Scientist: The target is a Cupin type-2 domain-containing protein.

Its sequence: MTLPQIRRVVTGHDQQGAAIISSDGPLSTVSELAAIPGTFFHEIWSTQAAPARIDNGPDPTIGPLRLPPPPNGSRIRFVDIPPDTEDFLRNGATRMKAAFSEIGDPHASTVTTESPHPLMHRTETIDYGIVISGEVTLVLDKGTADLKAGDVVIQRGTNHAWANRSDRPCRMLFILVDGKFGPEANPTRDS

The starting minibinder: DEEEEEEELPNAIIFFRAAIMYIRVNGPSMTEEEMDEYVDAVLARVDDFLERRAARRARRAAQ

This is the structural model for those sequences.
């Protein structure tokens, strides 16, 4: 089952300062994660500073996929999370072996720490998560929450994962805001 | 049931999703040896889960 294509409308200002539509069309900046097939990242927009610069600047989603927000900025995306199935796990393990056999590839090894994904680990961000369609379970170190369309999650840099225990894809909207850990969230804590 | 905390399919998938994200976050700072060890450990755990799951299902079918 396929989820609908996403329409993105971007506004701006003409030379007289009047509000206009700068672009309106299907979102083309979509990436599937190879090791977890059926997982799609639909990159919508990002800001590069706080406060954000309000201008007619170029589309910030053009270029390589970048998972975290820019420093002091934000990033908004949809994420499609496929159902948890035995085939997903088996196929994913097979693809993991293939994907990481290329670690020694010089071109593959240029990947930096630029792109942590907040769904499976902790990041230095505040994340606003909204279930757009379907169902998903948030899993934390201690506790879980079952979520359905319209439910909202605030992630305060917490270690987490998303489980889809339903039989259909879940579409999530995420807004990530660059942040700084306070003492109680110490990211270097061990034991 | 004595097999208590038996890994159910959802838990194994959560583990696997977490492992993929761990690699994407920490991979650039890992040595090749560390990466190989981590990947091998993840794959071994997935294979062990799938094997144990198949064995439990075979046992129940024999009832």
């Amino acid at each position: 089952m396929t989820l609908p294509q996403i329409r993105r409308v971007v506004t701006g200002h003409d030379q007289q300062g009047a509000a206009i539509i700068s672009s309106d069309g299907p979102l083309s900046t979509v990436s599937e994660l190879a090791a977890i097939p059926g997982t799609f990242f639909h990159e919508i927009w990002s800001t590069q500073a706080a406060p954000a610069r309000i201008d007619n600047g170029p589309d910030p989603t053009i270029g390589p996929l970048r998972l975290p927000p820019p420093p002091n900025g934000s990033r908004i995306r949809f994420v499609d999370i496929p159902p948890d199935t035995e085939d997903f796990l088996r196929n994913g393990a097979t693809r993991m072996k293939a994907a990481f056999s290329e670690i020694g590839d010089p071109h593959a090894s240029t990947v930096t720490t630029e792109s942590p994904h907040p769904l499976m680990h902790r990041t230095e961000t505040i994340d606003y998560g909204i279930v757009i369609s379907g169902e998903v379970t948030l899993v934390l170190d201690k506790g879980t929450a079952d979520l359905k369309a319209g439910d909202v999650v605030i992630q305060r840099g917490t270690n987490h994962a998303w489980a889809n225990r339903s039989d259909r894809p879940c579409r999530m909207l995420f807004i990530l805001v660059d942040g700084k850990f306070g003492p109680e969230a110490n990211p270097t804590r061990d034991s | 049931d004595e097999e208590e905390e038996e890994e159910e399919l959802p838990n194994a998938i959560i583990f696997f999703r977490a492992a993929i994200m761990y690699i994407r976050v920490n991979g650039p700072s890992m040595t090749e040896e560390e990466m190989d060890e981590y990947v091998d450990a993840v794959l071994a755990r997935v294979d062990d889960f799938l094997e144990r799951r198949a064995a439990r299902r075979a046992r129940r079918a024999a009832q």

Colleague: Every structure and binding effect we discuss is computed rather than measured.

Scientist: Would I13→N + F16→N + R17→I, in the binder's first helix, change binding?

Colleague: The starting design, our parent, has no reliable placement on the target, so its contacts are unknown. The mutant is predicted to bind more weakly. It can't be placed either, so contacts offer no explanation.

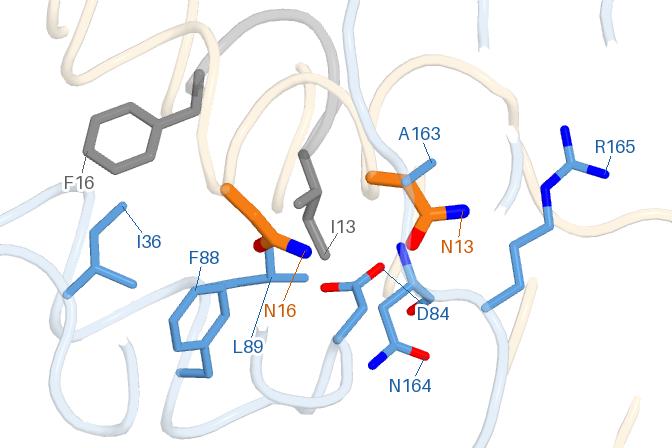
I13→N and F16→N near target D84, F88 and L89, with old side chains gray, new ones orange and target residues blue. These views use one predicted model apiece and draw its polar contacts as dashes; only those that persist from model to model count as bonds in the text.

Scientist: Is L9→F + V42→F, one mutation in each helix, a stronger binder?

Colleague: No, it's predicted to be weaker. With these larger aromatic side chains the binding position remains uncertain, as does the cause.

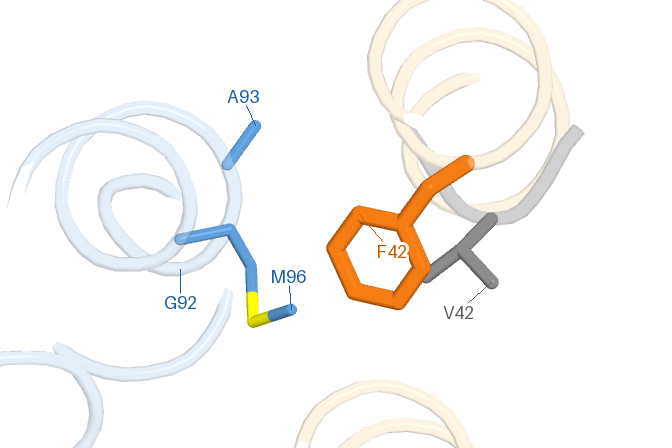
V42→F near target G92, A93 and M96.

Scientist: Does I13→V + T31→S, in the first helix and connecting loop, improve, impair or maintain binding?

Colleague: It likely maintains it, by prediction. Binder V13 rests against target D84 and F88, while binder S31 finds no consistent partner.

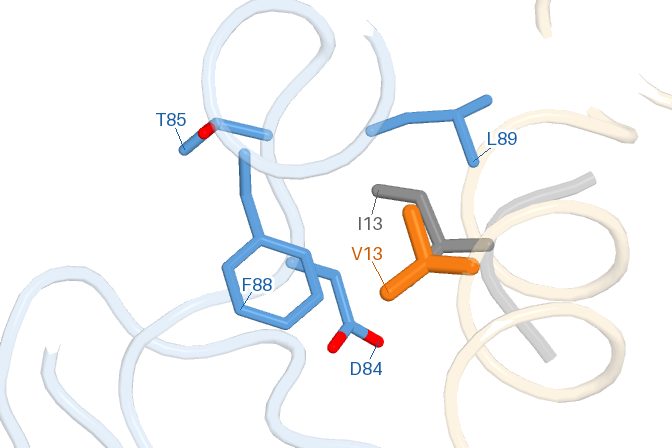
I13→V near target D84, T85, F88 and L89.

Scientist: Would P10→S + A18→N, both in the first helix, make a difference?

Colleague: Yes, computed binding weakens. No dependable arrangement emerges to show why.

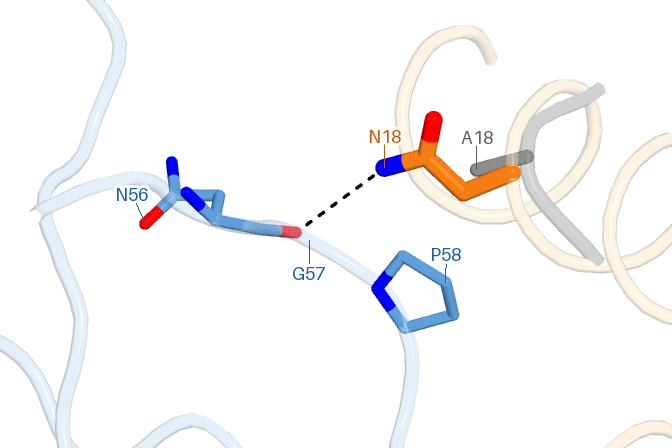
A18→N near target N56, G57 and P58, with the parent overlaid on the mutant's pose.

Scientist: Is A12→G + I13→R + L50→W, spanning both helices, stronger?

Colleague: No, it's expected to bind about as well. Binder W50 lies against target T137, V139, A163 and R165, while binder G12 and R13 only graze the surface.

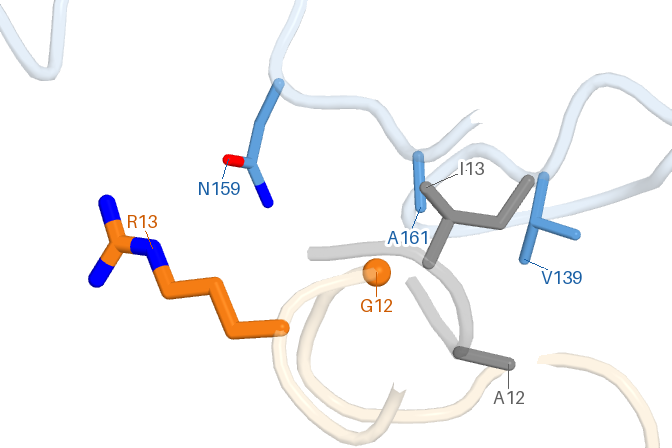
I13→R and A12→G near target V139, N159 and A161, with the parent overlaid on the mutant's pose.

Scientist: What's your estimate for I14→A + A18→G + M21→L in the first helix?

Colleague: It likely impairs modelled binding. Glycine may destabilize the helix, but there are no trustworthy contacts to interpret.

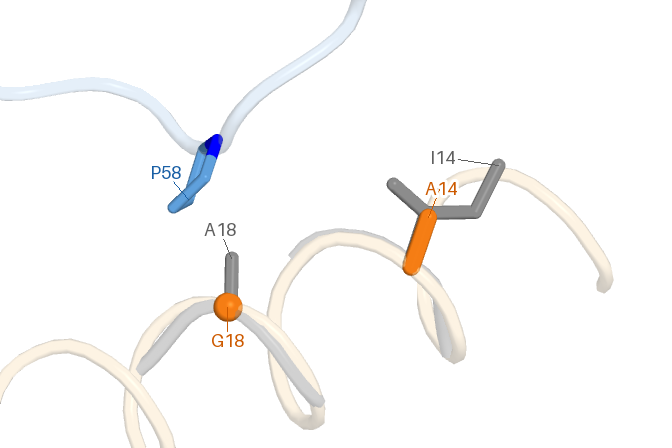
I14→A and A18→G near target P58, with the parent overlaid on the mutant's pose.

Scientist: Would P10→S + I13→V + M35→V, across both helices, bind differently from the starting design?

Colleague: Yes, far more strongly in the prediction, and it becomes the parent. Binder S10 hydrogen-bonds to target D84 and R165. Binder V13 meets target D84, F88 and L89, and binder V35 meets target F100. A small hydroxyl plausibly suits the charged pair, and valines the aromatic rings. Yet P10→S and I13→V each appear in earlier mutants that gain nothing, so the credit stays with the combination.

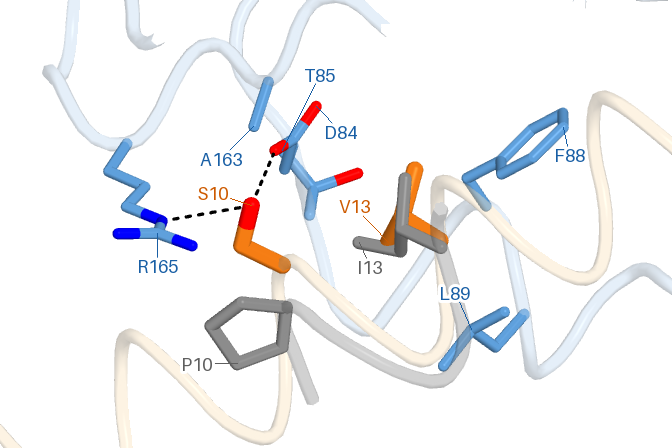
I13→V and P10→S near target D84, F88, L89 and R165.

Scientist: Is A18→G + I20→M + R24→Q, along the first helix, a stronger binder?

Colleague: In the parent, A18 brushes target M120, I20 contacts target I36 and F88, and R24 touches target V111 and forms a salt bridge with target E102. The mutant is predicted to be weaker. Its G18 grazes target H121, M20 meets target A35 and M96, and Q24 meets target F100. Losing the charge pair or loosening the helix could be responsible.

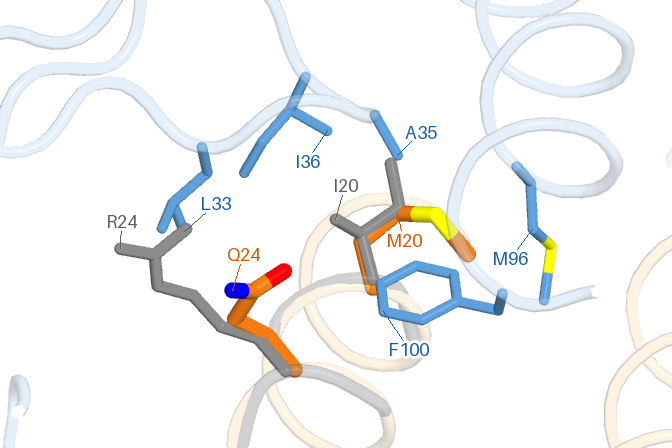
R24→Q and I20→M near target A35, I36, M96 and F100, with the parent overlaid on the mutant's pose.

Scientist: Does V25→E + T31→S help, hurt or leave binding alone?

Colleague: The parent's first-helix V25 touches target P116, and its loop residue T31 has no lasting contact. Predicted binding improves, making this the parent. The binder shifts, with E25 against target L67, and S31 against target A108 and hydrogen-bonded to target T110. Binder F16 trades target F88 and R95 for I36 and A93. The pair may favor a different seating against the target's loops.

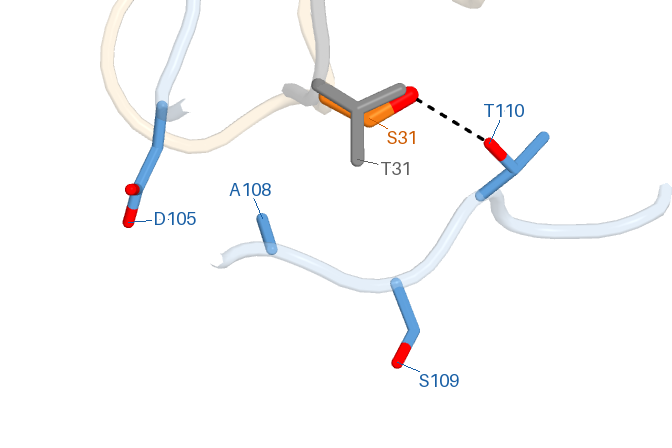
T31→S near target A108 and T110, with the previous parent overlaid on the mutant's pose.

Scientist: Would S29→M + V42→W + R53→V alter binding?

Colleague: Binder S29, ending the first helix, skims target A108. In the second, V42 contacts target M96 and R53 pairs with target E86. Computed binding is far weaker, and the mutant has no reliable placement. Tryptophan may crowd the interface, and valine cannot keep the salt bridge, but their effects aren't separated.

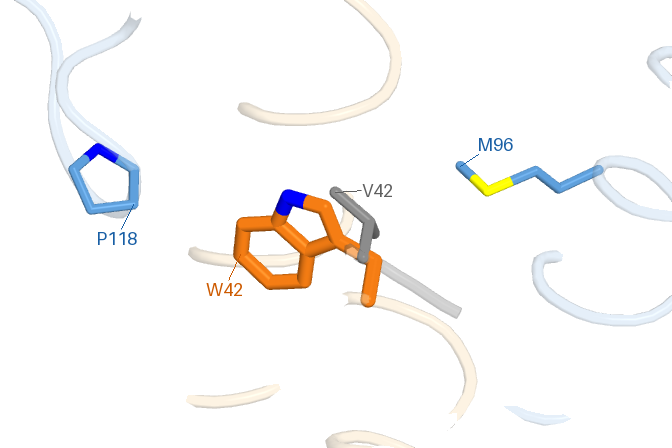
V42→W near target M96 and P118.

Scientist: Is M21→L + I23→L stronger?

Colleague: On the parent's first helix, M21 touches target L33, F41 and L67, and I23 touches target F100. Yes, it's predicted to be stronger, and both mutations carry forward. Binder L21 keeps target F41 and L67, and binder L23 keeps target F100. Neither gains a partner, so the contacts don't explain it, though leucine may fit these hydrophobic patches better or favor the helix.

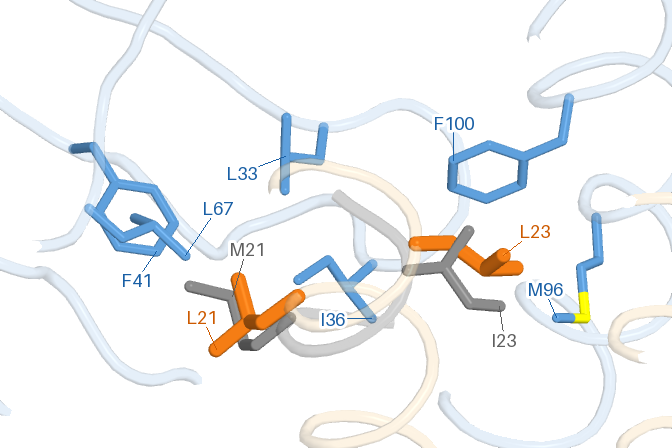
M21→L and I23→L near target L33, F41, L67 and F100.

Scientist: How do you expect S10→D + R17→Q to affect binding?

Colleague: Both of these first-helix residues engage target D84, S10 by a hydrogen bond and R17 by a salt bridge. R17 also hydrogen-bonds to the backbone of target W162. Binding is expected to suffer greatly. Binder D10 gains a salt bridge to target R165 but sits close to the negative D84, while binder Q17 just rests on target F88. Replacing D84's partners with a repelling charge and a neutral amide probably outweighs the new bridge.

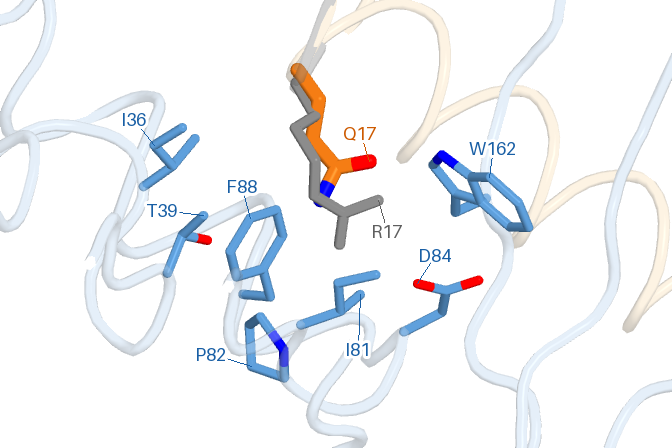
R17→Q near target D84, F88 and W162.

Scientist: Would E25→V + S31→T, restoring two starting residues, bind any differently?

Colleague: The parent's E25 lies against target L67 and P68 and hydrogen-bonds to the L67 backbone. Its S31 touches target A108 and hydrogen-bonds to target T110. Yes, modelled binding is much weaker. Neither restored residue holds a contact, and the binder shifts, pulling its F16 off target I36 and A93. This suggests the two polar residues together help set its position.

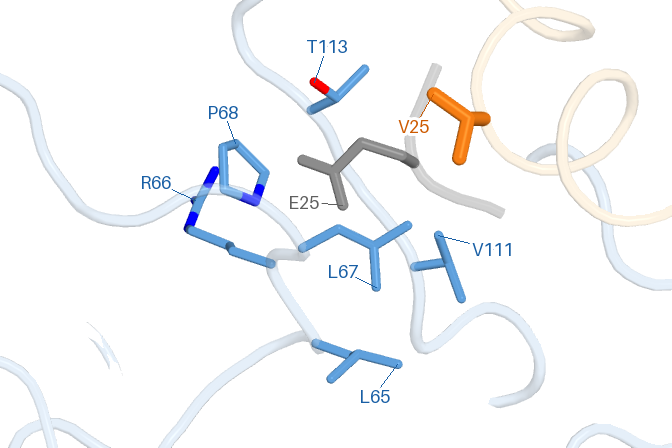
E25→V near target L65, L67 and P68.

Scientist: Is Y38→H + R53→W, in the second helix, a stronger binder?

Colleague: Binder Y38 sits against target H117, and binder R53 has its salt bridge to target E86. No, predicted binding is about equal, so the parent stays. Binder H38 still meets H117, and binder W53 contacts and hydrogen-bonds to E86. Keeping both partners may be enough, even without the charge pair.

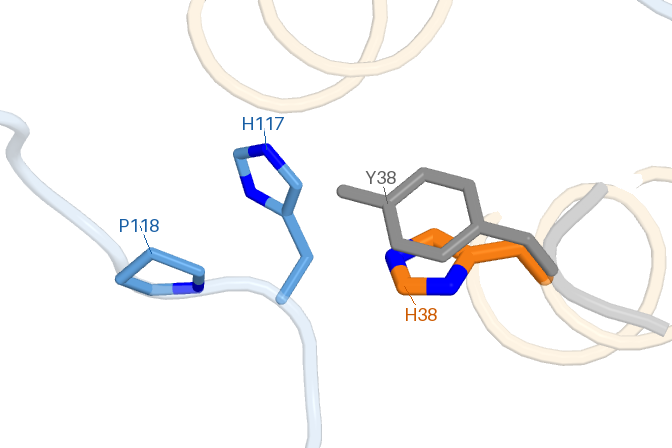
Y38→H near target H117 and P118.

Scientist: Does A18→E + E34→Q improve, impair or maintain binding?

Colleague: The parent's A18 lightly touches target P118 and L119. Its second-helix E34 contacts target T110 and V111, hydrogen-bonding to the latter's backbone. The prediction is severely impaired binding, with no dependable placement. Glutamate may be too large and polar for position 18, though E34→Q could also contribute.

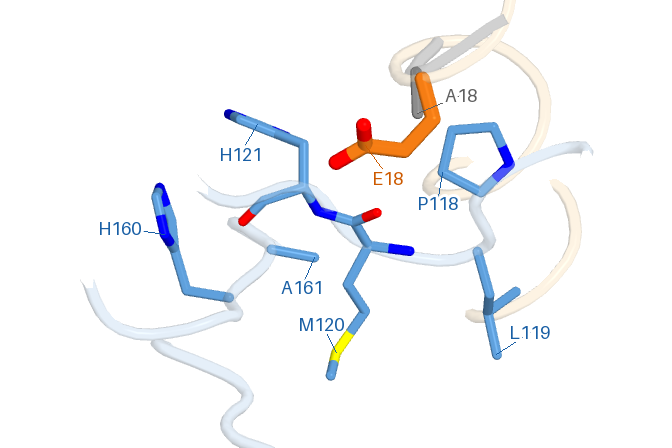
A18→E near target P118, L119 and M120, with the mutant overlaid on the parent's pose.

Scientist: Would E25→K + Y38→H change binding?

Colleague: In the parent, E25 holds the backbone of target L67, and Y38 meets target H117. Yes, the mutant is computed to bind far more weakly. The binder shifts, leaving K25 on target T113 and H38 only brushing target M96. Lysine cannot accept a backbone hydrogen bond as glutamate does. Since Y38→H is tolerated alongside R53→W, E25→K is the likelier cause.

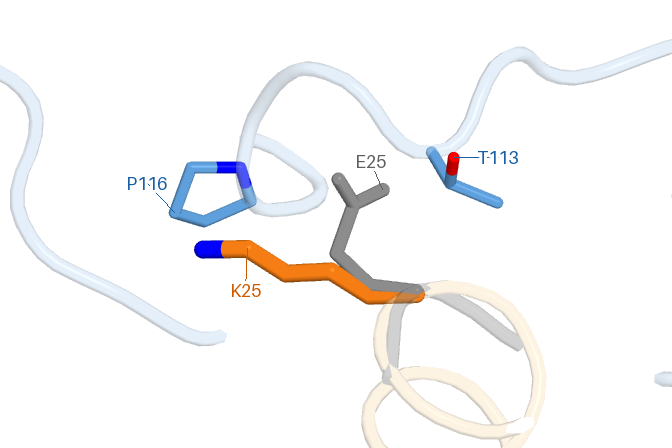
E25→K near target T113 and P116, with the parent overlaid on the mutant's pose.

Scientist: Which design comes out best overall?

Colleague: The one carrying P10→S + I13→V + M21→L + I23→L + V25→E + T31→S + M35→V. It has a confidently modelled interface and is predicted to bind far better than the start.

Its sequence: DEEEEEEELSNAVIFFRAAILYLRENGPSMSEEEVDEYVDAVLARVDDFLERRAARRARRAAQ

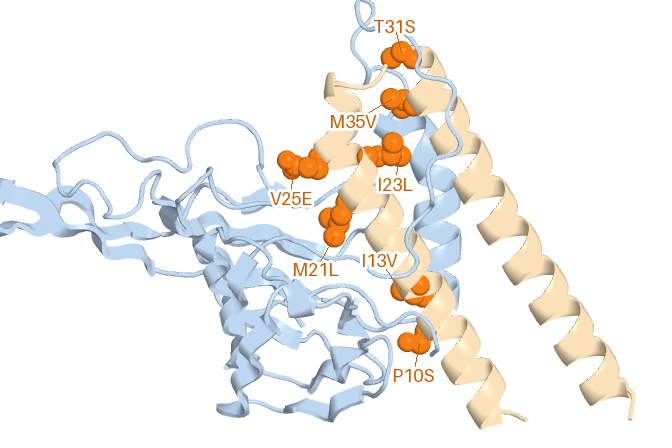
The whole final complex, with the target pale blue, the binder pale orange and side chains that differ from the start as orange spheres.

Scientist: So what does this target want from a binder?

Colleague: The predictions favor hydrophobic packing held in place by polar contacts, though every mutant combines changes, so individual roles are inferred. Target D84 suits a small hydroxyl at binder position 10 and arginine at 17. The target's L67 backbone suits glutamate at binder position 25, and its T110 and V111 suit binder S31 and E34.

For packing, they favor binder V13 against target F88, binder F16 and I20 around target A35 and I36, binder L21 against target F41 and L67, and binder L23 against target F100. The binder's second helix adds nonpolar V39, V42, L43, V46, F49 and L50 along the target helix bearing L89 and M96.

Binder positions 38 and 53 appear to tolerate substitutes that keep their partners. The predictions argue against an acid beside target D84 and, on the binder, against valine or lysine at 25, bulky aromatics at 42, or replacing the small alanine at 18.